Scientist: The target is a stress-response A/B barrel domain-containing protein from Ignatzschineriaceae: MVKHIVLVRFKKETSQAAIRAIFEKIRALESVLPTMQSFDYGLYNGAEARYKGFDYAFYMTFNNAQERDEYLVHPEHVKVGTELRSMLDPEGSESFFAFDYDTDLL

The starting binder is this nanobody: EVQLVESGGGLVQPGRSLTLSCAASGFTVSDYVMGWYRQAPGKQRELVAAIFNGAIYYADSVKGRFTISRDNAKNSIYLQMNSLRPEDTALYYCARIPTFASSDPPVWGQGTQVTVSS

Where does it sit?

Colleague: All structures and binding outcomes here are computed, not measured. Numbering is sequential along each chain rather than by an antibody scheme. The binder's CDR2 loop lies against the target's helical surface at D69, E70, L72 and V73. Its CDR3 loop puts F100 into a largely hydrophobic pocket, while neighbouring backbone hydrogen-bonds to target R85.

Scientist: Take Y57→F + I97→F. Y57 in CDR2 rests on target V73 and P75, and I97 in CDR3 on target V78. Is this mutant a predicted improvement?

Colleague: No, a regression from the start. Both phenylalanines keep those partners and F57 adds target H74, but binder F100 loses its backbone hydrogen bond to target H77. The pair may shift how CDR3 sits.

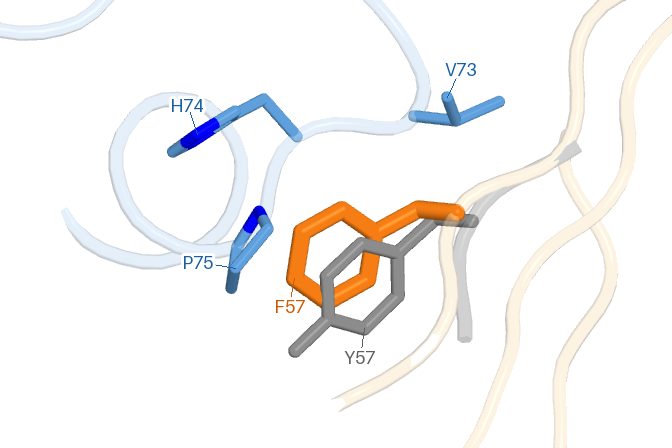
Y57→F beside target V73, H74 and P75, with the old side chain gray, the new one orange and target residues blue. Only one of the repeated predictions is pictured each time, with dashes for its possible hydrogen bonds; some don't hold up in repeat predictions, and the text doesn't count them.

Scientist: In V33→A + Y57→E, the same tyrosine changes along with CDR1's V33, which touches target L72 and V73. Is predicted binding stronger or weaker?

Colleague: Neither; about equal, so the start remains the running best. A33 only grazes target V73, and E57 sits near the like charge of target E70. New contacts from binder L47 and F52 may compensate.

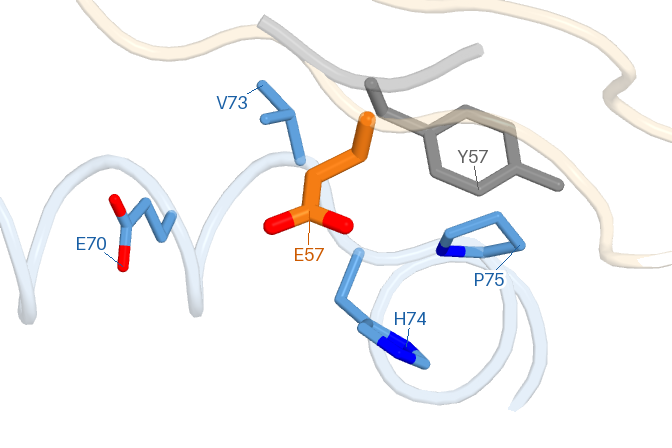
Y57→E with target E70, V73, H74 and P75.

Scientist: Consider F52→N + D104→W. CDR2's F52 lies against target D69 and L72, while CDR3's D104 just brushes target R85. Does the mutant gain or lose predicted affinity?

Colleague: It loses a great deal. No reliable bound arrangement emerges, so there are no contacts to explain why.

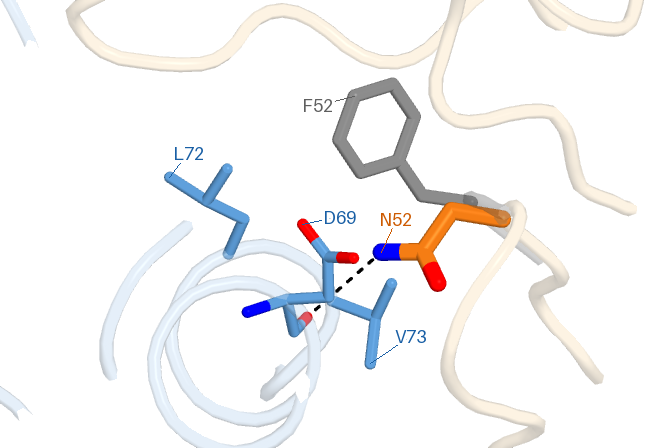
F52→N with target D69, L72 and V73.

Scientist: What about A55→L + F100→L? CDR2's A55 touches target D69, E70 and V73, and F100's pocket includes target I26, F58, Y71, H77, L84 and F96. Does the modelled complex tighten or loosen?

Colleague: It loosens. L100 stays in the pocket and adds a backbone hydrogen bond to target H4, but binder positions 33, 50 and 55 all lose target V73. The larger L55 may push that face away.

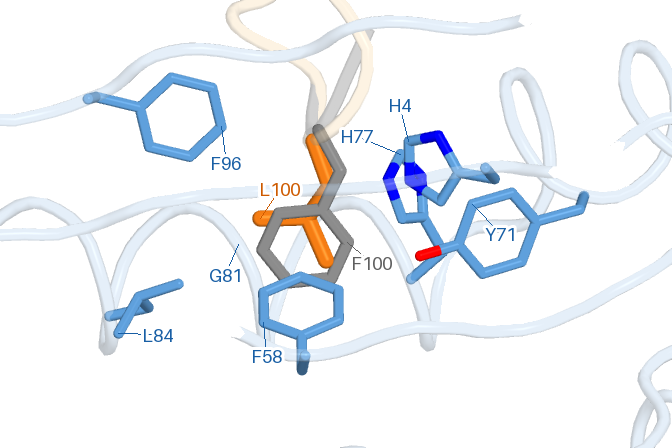
F100→L among target H4, F58, Y71, H77 and F96.

Scientist: F52→R + I56→Y replaces the ring against target D69 and L72, plus a CDR2 residue that hardly reaches target V73. Briefly, what is the expected effect?

Colleague: Essentially none, so neither change is kept. R52 forms a salt bridge with target D69, perhaps offset by its closeness to the positive target R68 and its lost contact with target L72.

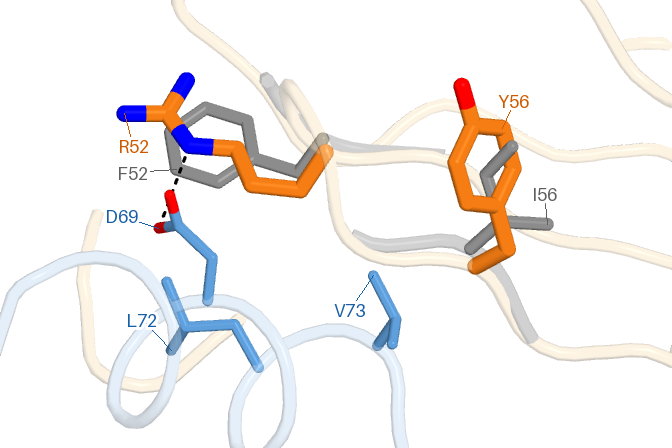
F52→R + I56→Y near target D69, L72 and V73.

Scientist: In I51→F + A101→L, CDR2's I51 skims target V73 and CDR3's A101 touches target L72. Would the pair be worth keeping?

Colleague: No, predicted binding declines. L101 still meets target L72, but binder N53 loses its hydrogen bond to target D69, and F100 loses target V80. The extra bulk may displace both loops.

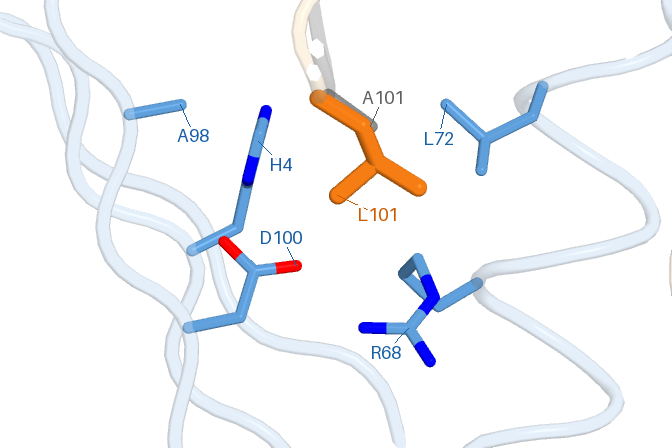
A101→L with target H4, R68, L72, A98 and D100.

Scientist: T99→Y + F100→W enlarges the pocket residue and its neighbour T99, which touches target H77 and bonds through its backbone to target R85. Does predicted binding improve?

Colleague: No, it regresses. Y99 meets target L72 instead, and although W100 occupies the pocket, these positions lose their backbone bonds to target R85 and H77. The larger rings probably pull the backbone out of alignment.

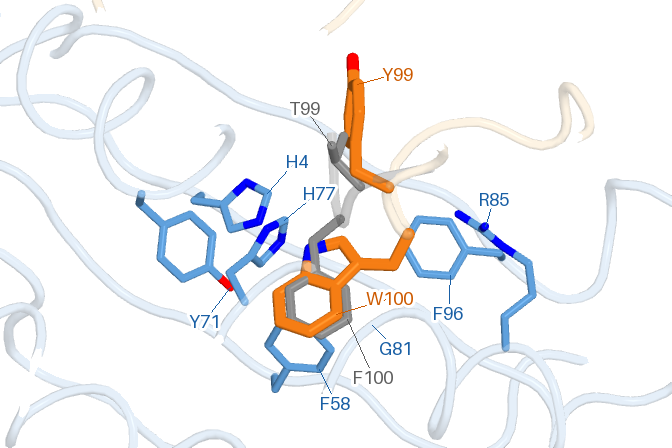
T99→Y + F100→W among target F58, H77, R85 and F96.

Scientist: F100→L + S102→N changes the pocket residue and S102, whose backbone bonds to target R85. Stronger or weaker?

Colleague: Stronger in the prediction, making this the running best. L100's backbone bonds to both target H4 and H77, and N102 keeps the bond to target R85. Leucine may seat the backbone better, though it lost alongside A55→L, so its partner change matters.

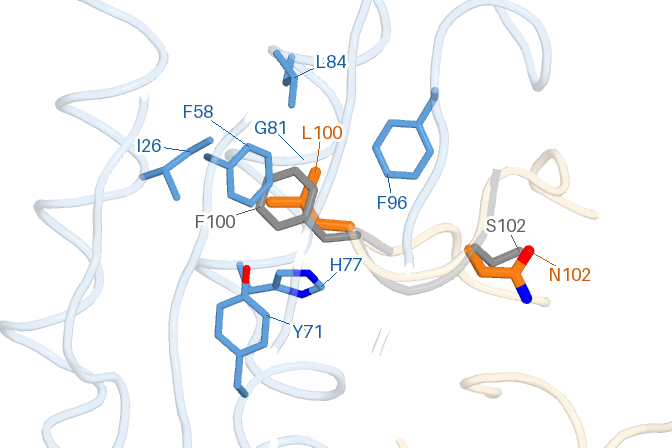
F100→L + S102→N with target I26, F58, H77 and F96.

Scientist: Now Y57→I + S103→D. Y57 rests on target V73 and P75; CDR3's S103 touches target F96 and has a backbone bond to target R85. Is affinity gained or lost?

Colleague: Predicted affinity falls sharply. Those contacts survive, I57 adds target H74, and binder A50 loses target V73, which hardly explains so large a drop. A charge beside the hydrophobic target F96 may be costly.

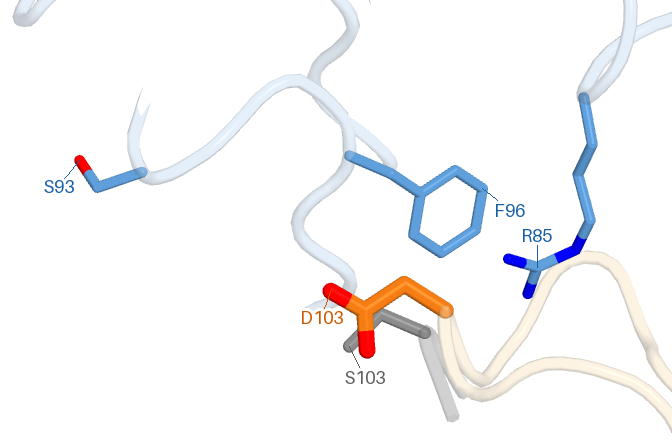
S103→D beside target R85, S93 and F96.

Scientist: F52→L + A101→G shrinks two residues that touch target L72, with F52 also on target D69. In the model, does that tighten or loosen the complex?

Colleague: It tightens it, and both changes join the running best. L52 keeps both partners, G101 only grazes target H4, L72 and A98, and binder D104 gains a backbone bond to target R85. Glycine may let CDR3 settle, though its effect isn't isolated.

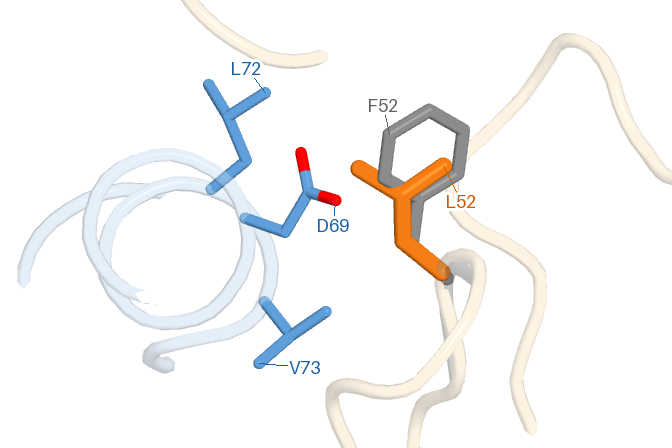
F52→L with target D69, L72 and V73.

Scientist: V33→F + G101→Y replaces that lightly touching glycine and the valine on target L72 and V73. What effect is expected?

Colleague: Greatly diminished binding. Y101 packs against the glycine's neighbours and hydrogen-bonds to target D100, and F33 meets target V73 and V78. But binder L47, L52 and I97 lose target P75, D69 and V78 respectively, suggesting the rings lever the binder out of position.

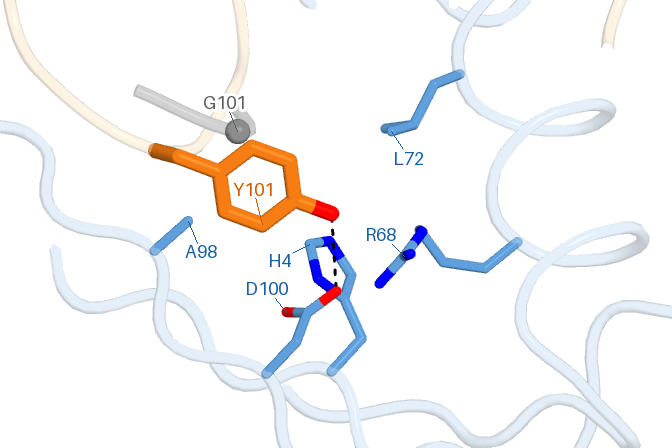
G101→Y near target H4, L72, A98 and D100, with the old binder laid onto the new pose.

Scientist: Consider L100→G + S103→F. L100 fills the pocket, and S103 lies against target S93 and F96. Is that worth adopting?

Colleague: No, modelled binding declines. F103 spreads over target G81, L84, R85, L88, G92 and F96, but G100 keeps only its backbone bond to target H77, and binder T99 loses its contacts. The new ring apparently cannot replace the missing leucine.

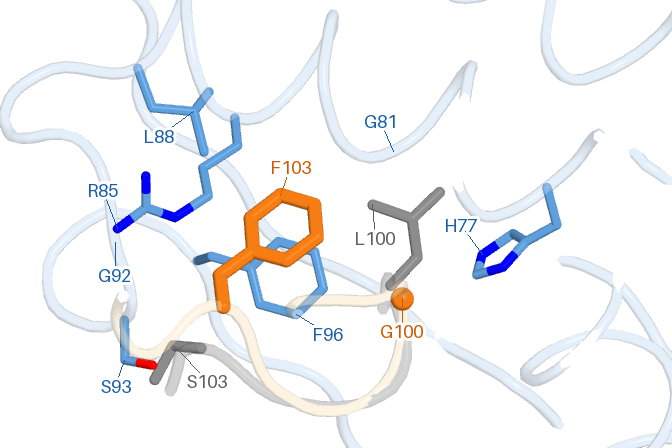
L100→G + S103→F among target H77, G81, R85, L88 and F96.

Scientist: P98→A + S103→P moves a proline along CDR3. P98 scarcely meets target V78 and R85, while S103 contacts target R85, S93 and F96. Is that an improvement?

Colleague: Yes, a predicted improvement, and the new running best. A98 rests against target R85, and P103 keeps the serine's contacts, including the backbone bond. With contacts so similar, the gain may come from stiffening the loop at a more suitable point.

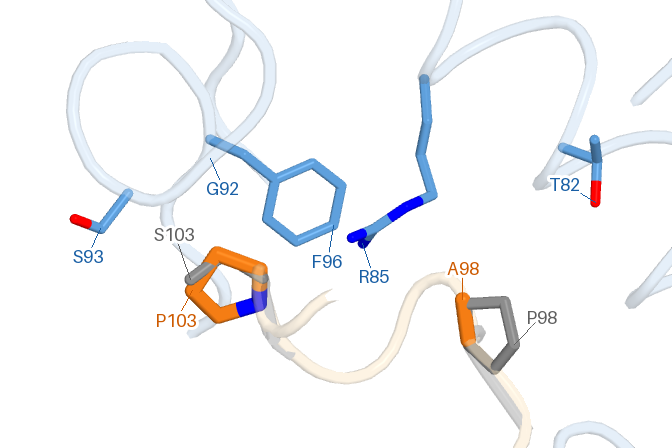
P98→A + S103→P with target T82, R85, S93 and F96.

Scientist: A55→H + L100→Q alters the alanine on target D69, E70 and V73, and the pocket leucine. Is predicted binding stronger or weaker?

Colleague: Much weaker, and the model cannot place the binder with confidence. Burying a polar amide in a hydrophobic pocket could be responsible, as could crowding at binder position 55.

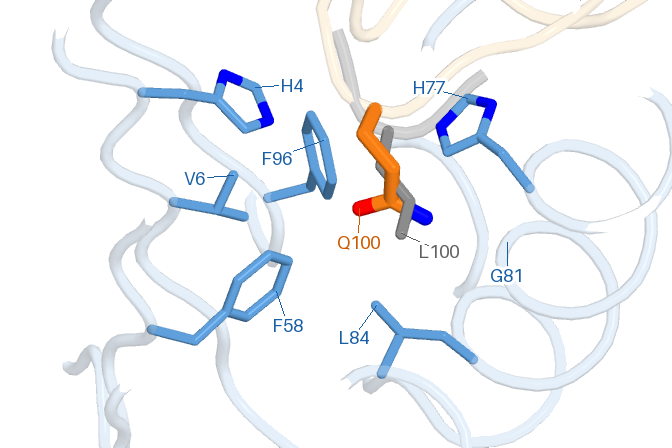
L100→Q among target H4, V6, F58, H77 and F96.

Scientist: In A50→F + G101→A, both old residues make only glancing contact, CDR2's A50 with target V73 and G101 with target H4, L72 and A98. Does predicted affinity rise or fall?

Colleague: It falls steeply. F50 reaches target V73, P75 and V78, and A101 meets target L72. However, binder T99 loses its backbone bond to target R85 and L100 loses target F96, so filling these gaps seems to unseat CDR3.

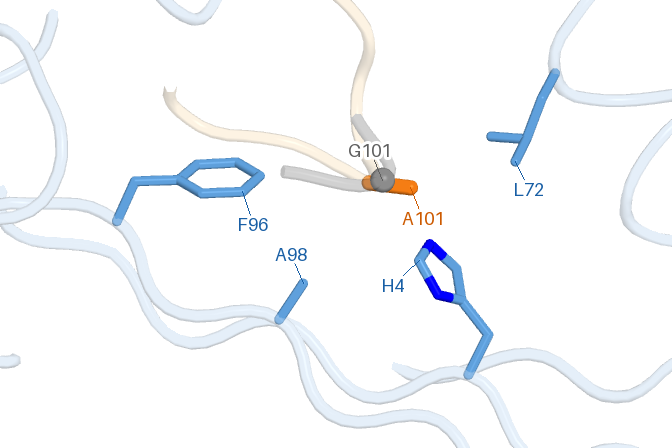
G101→A near target H4, L72, F96 and A98.

Scientist: G54→T + N102→S changes two residues with backbone bonds, CDR2's G54 to target Q66 and N102 to target R85. Tighter or looser?

Colleague: Neither; modelled binding is about unchanged, and the running best stays. T54 still bonds to target Q66, and S102 to target R85. That second bond uses the backbone, which may explain why either side chain serves.

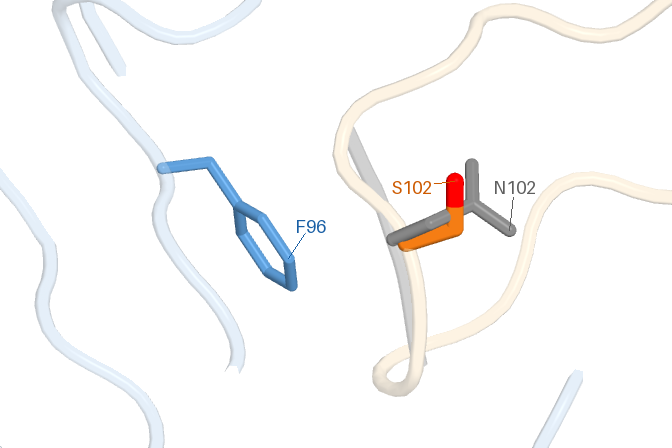
N102→S with target F96.

Scientist: L100→I + G101→N changes the pocket leucine, whose backbone bonds to target H4 and H77, and the glycine skimming target H4 and L72. What should I expect?

Colleague: Binding is expected to diminish greatly. N101 hydrogen-bonds to target H4 and I100 reaches target V6, but I100 lacks both backbone bonds and the contacts with target L84 and F96. Branching next to the backbone, or losing glycine's flexibility, may distort the loop.

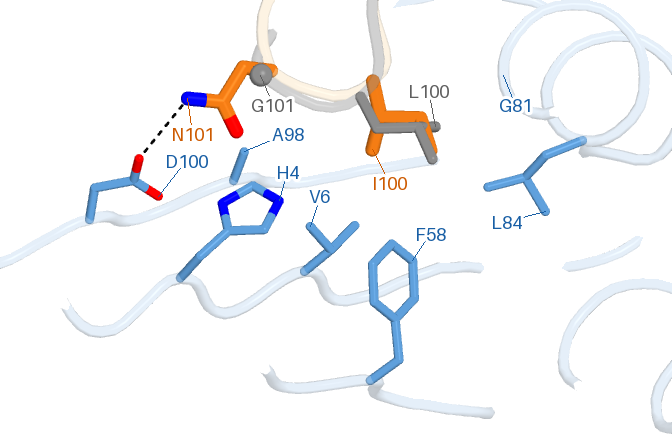
L100→I + G101→N among target H4, V6, F58, G81 and L84.

Scientist: Take L52→F + P105→S. L52 lies on target D69 and L72, and CDR3's P105 just brushes target R85. Would that be worth keeping?

Colleague: No, predicted binding declines sharply. F52 keeps the same partners, but S105 has no stable contact, binder P103 loses target S93, and D104 loses its backbone bond to target R85. P105 may brace the loop, although the restored phenylalanine could also contribute.

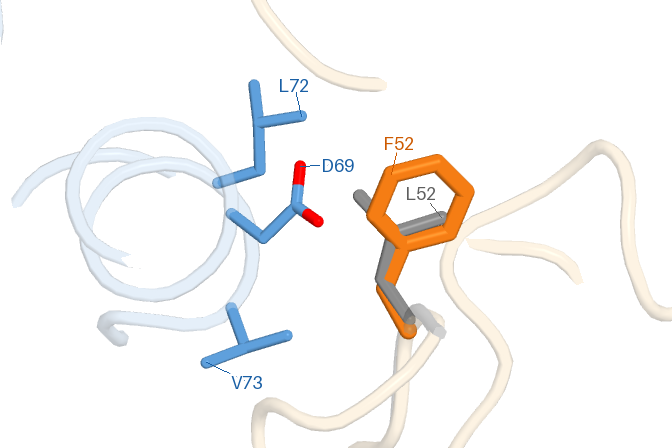
L52→F beside target D69, L72 and V73.

Scientist: Which design is best overall?

Colleague: The one carrying F52→L + P98→A + F100→L + A101→G + S102→N + S103→P. It has a confidently modelled interface and is predicted to bind far better than the start: EVQLVESGGGLVQPGRSLTLSCAASGFTVSDYVMGWYRQAPGKQRELVAAILNGAIYYADSVKGRFTISRDNAKNSIYLQMNSLRPEDTALYYCARIATLGNPDPPVWGQGTQVTVSS

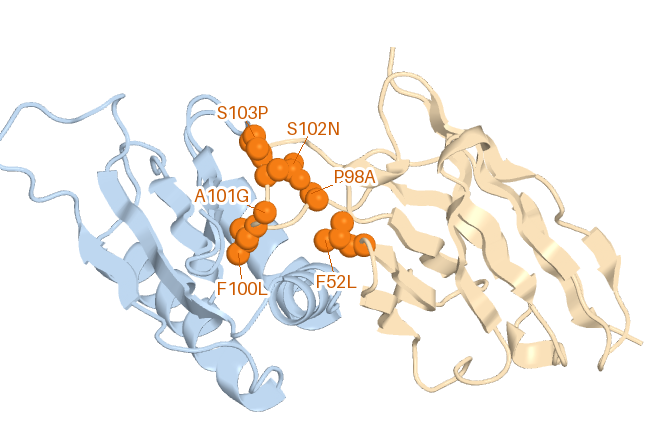
The whole final complex, with the target pale blue, the binder pale orange and side chains that differ from the start as orange spheres.

Scientist: So what does this target want from a binder?

Colleague: The changes came in pairs, so preferences at single positions are inferences. The predictions favor a CDR3 with leucine at 100, its side chain against target F58, L84 and F96 and its backbone bonded to target H4 and H77. Around it they favor alanine at 98, glycine at 101, asparagine or serine at 102, and prolines at 103 and 105. That loop offers target R85 backbone bonds from binder positions 99, 102, 103 and 104.

Against the target surface from D69 to P75, they favor compact nonpolar residues at binder positions 33, 50, 52 and 55, supported by N53's hydrogen bond and Y57's packing. They disfavor mutants with added bulk at 50, 55 or 101, aspartate at 103, or glycine, glutamine, isoleucine or tryptophan at 100. Above all, avoid buying side-chain contacts at the cost of CDR3's backbone hydrogen bonds.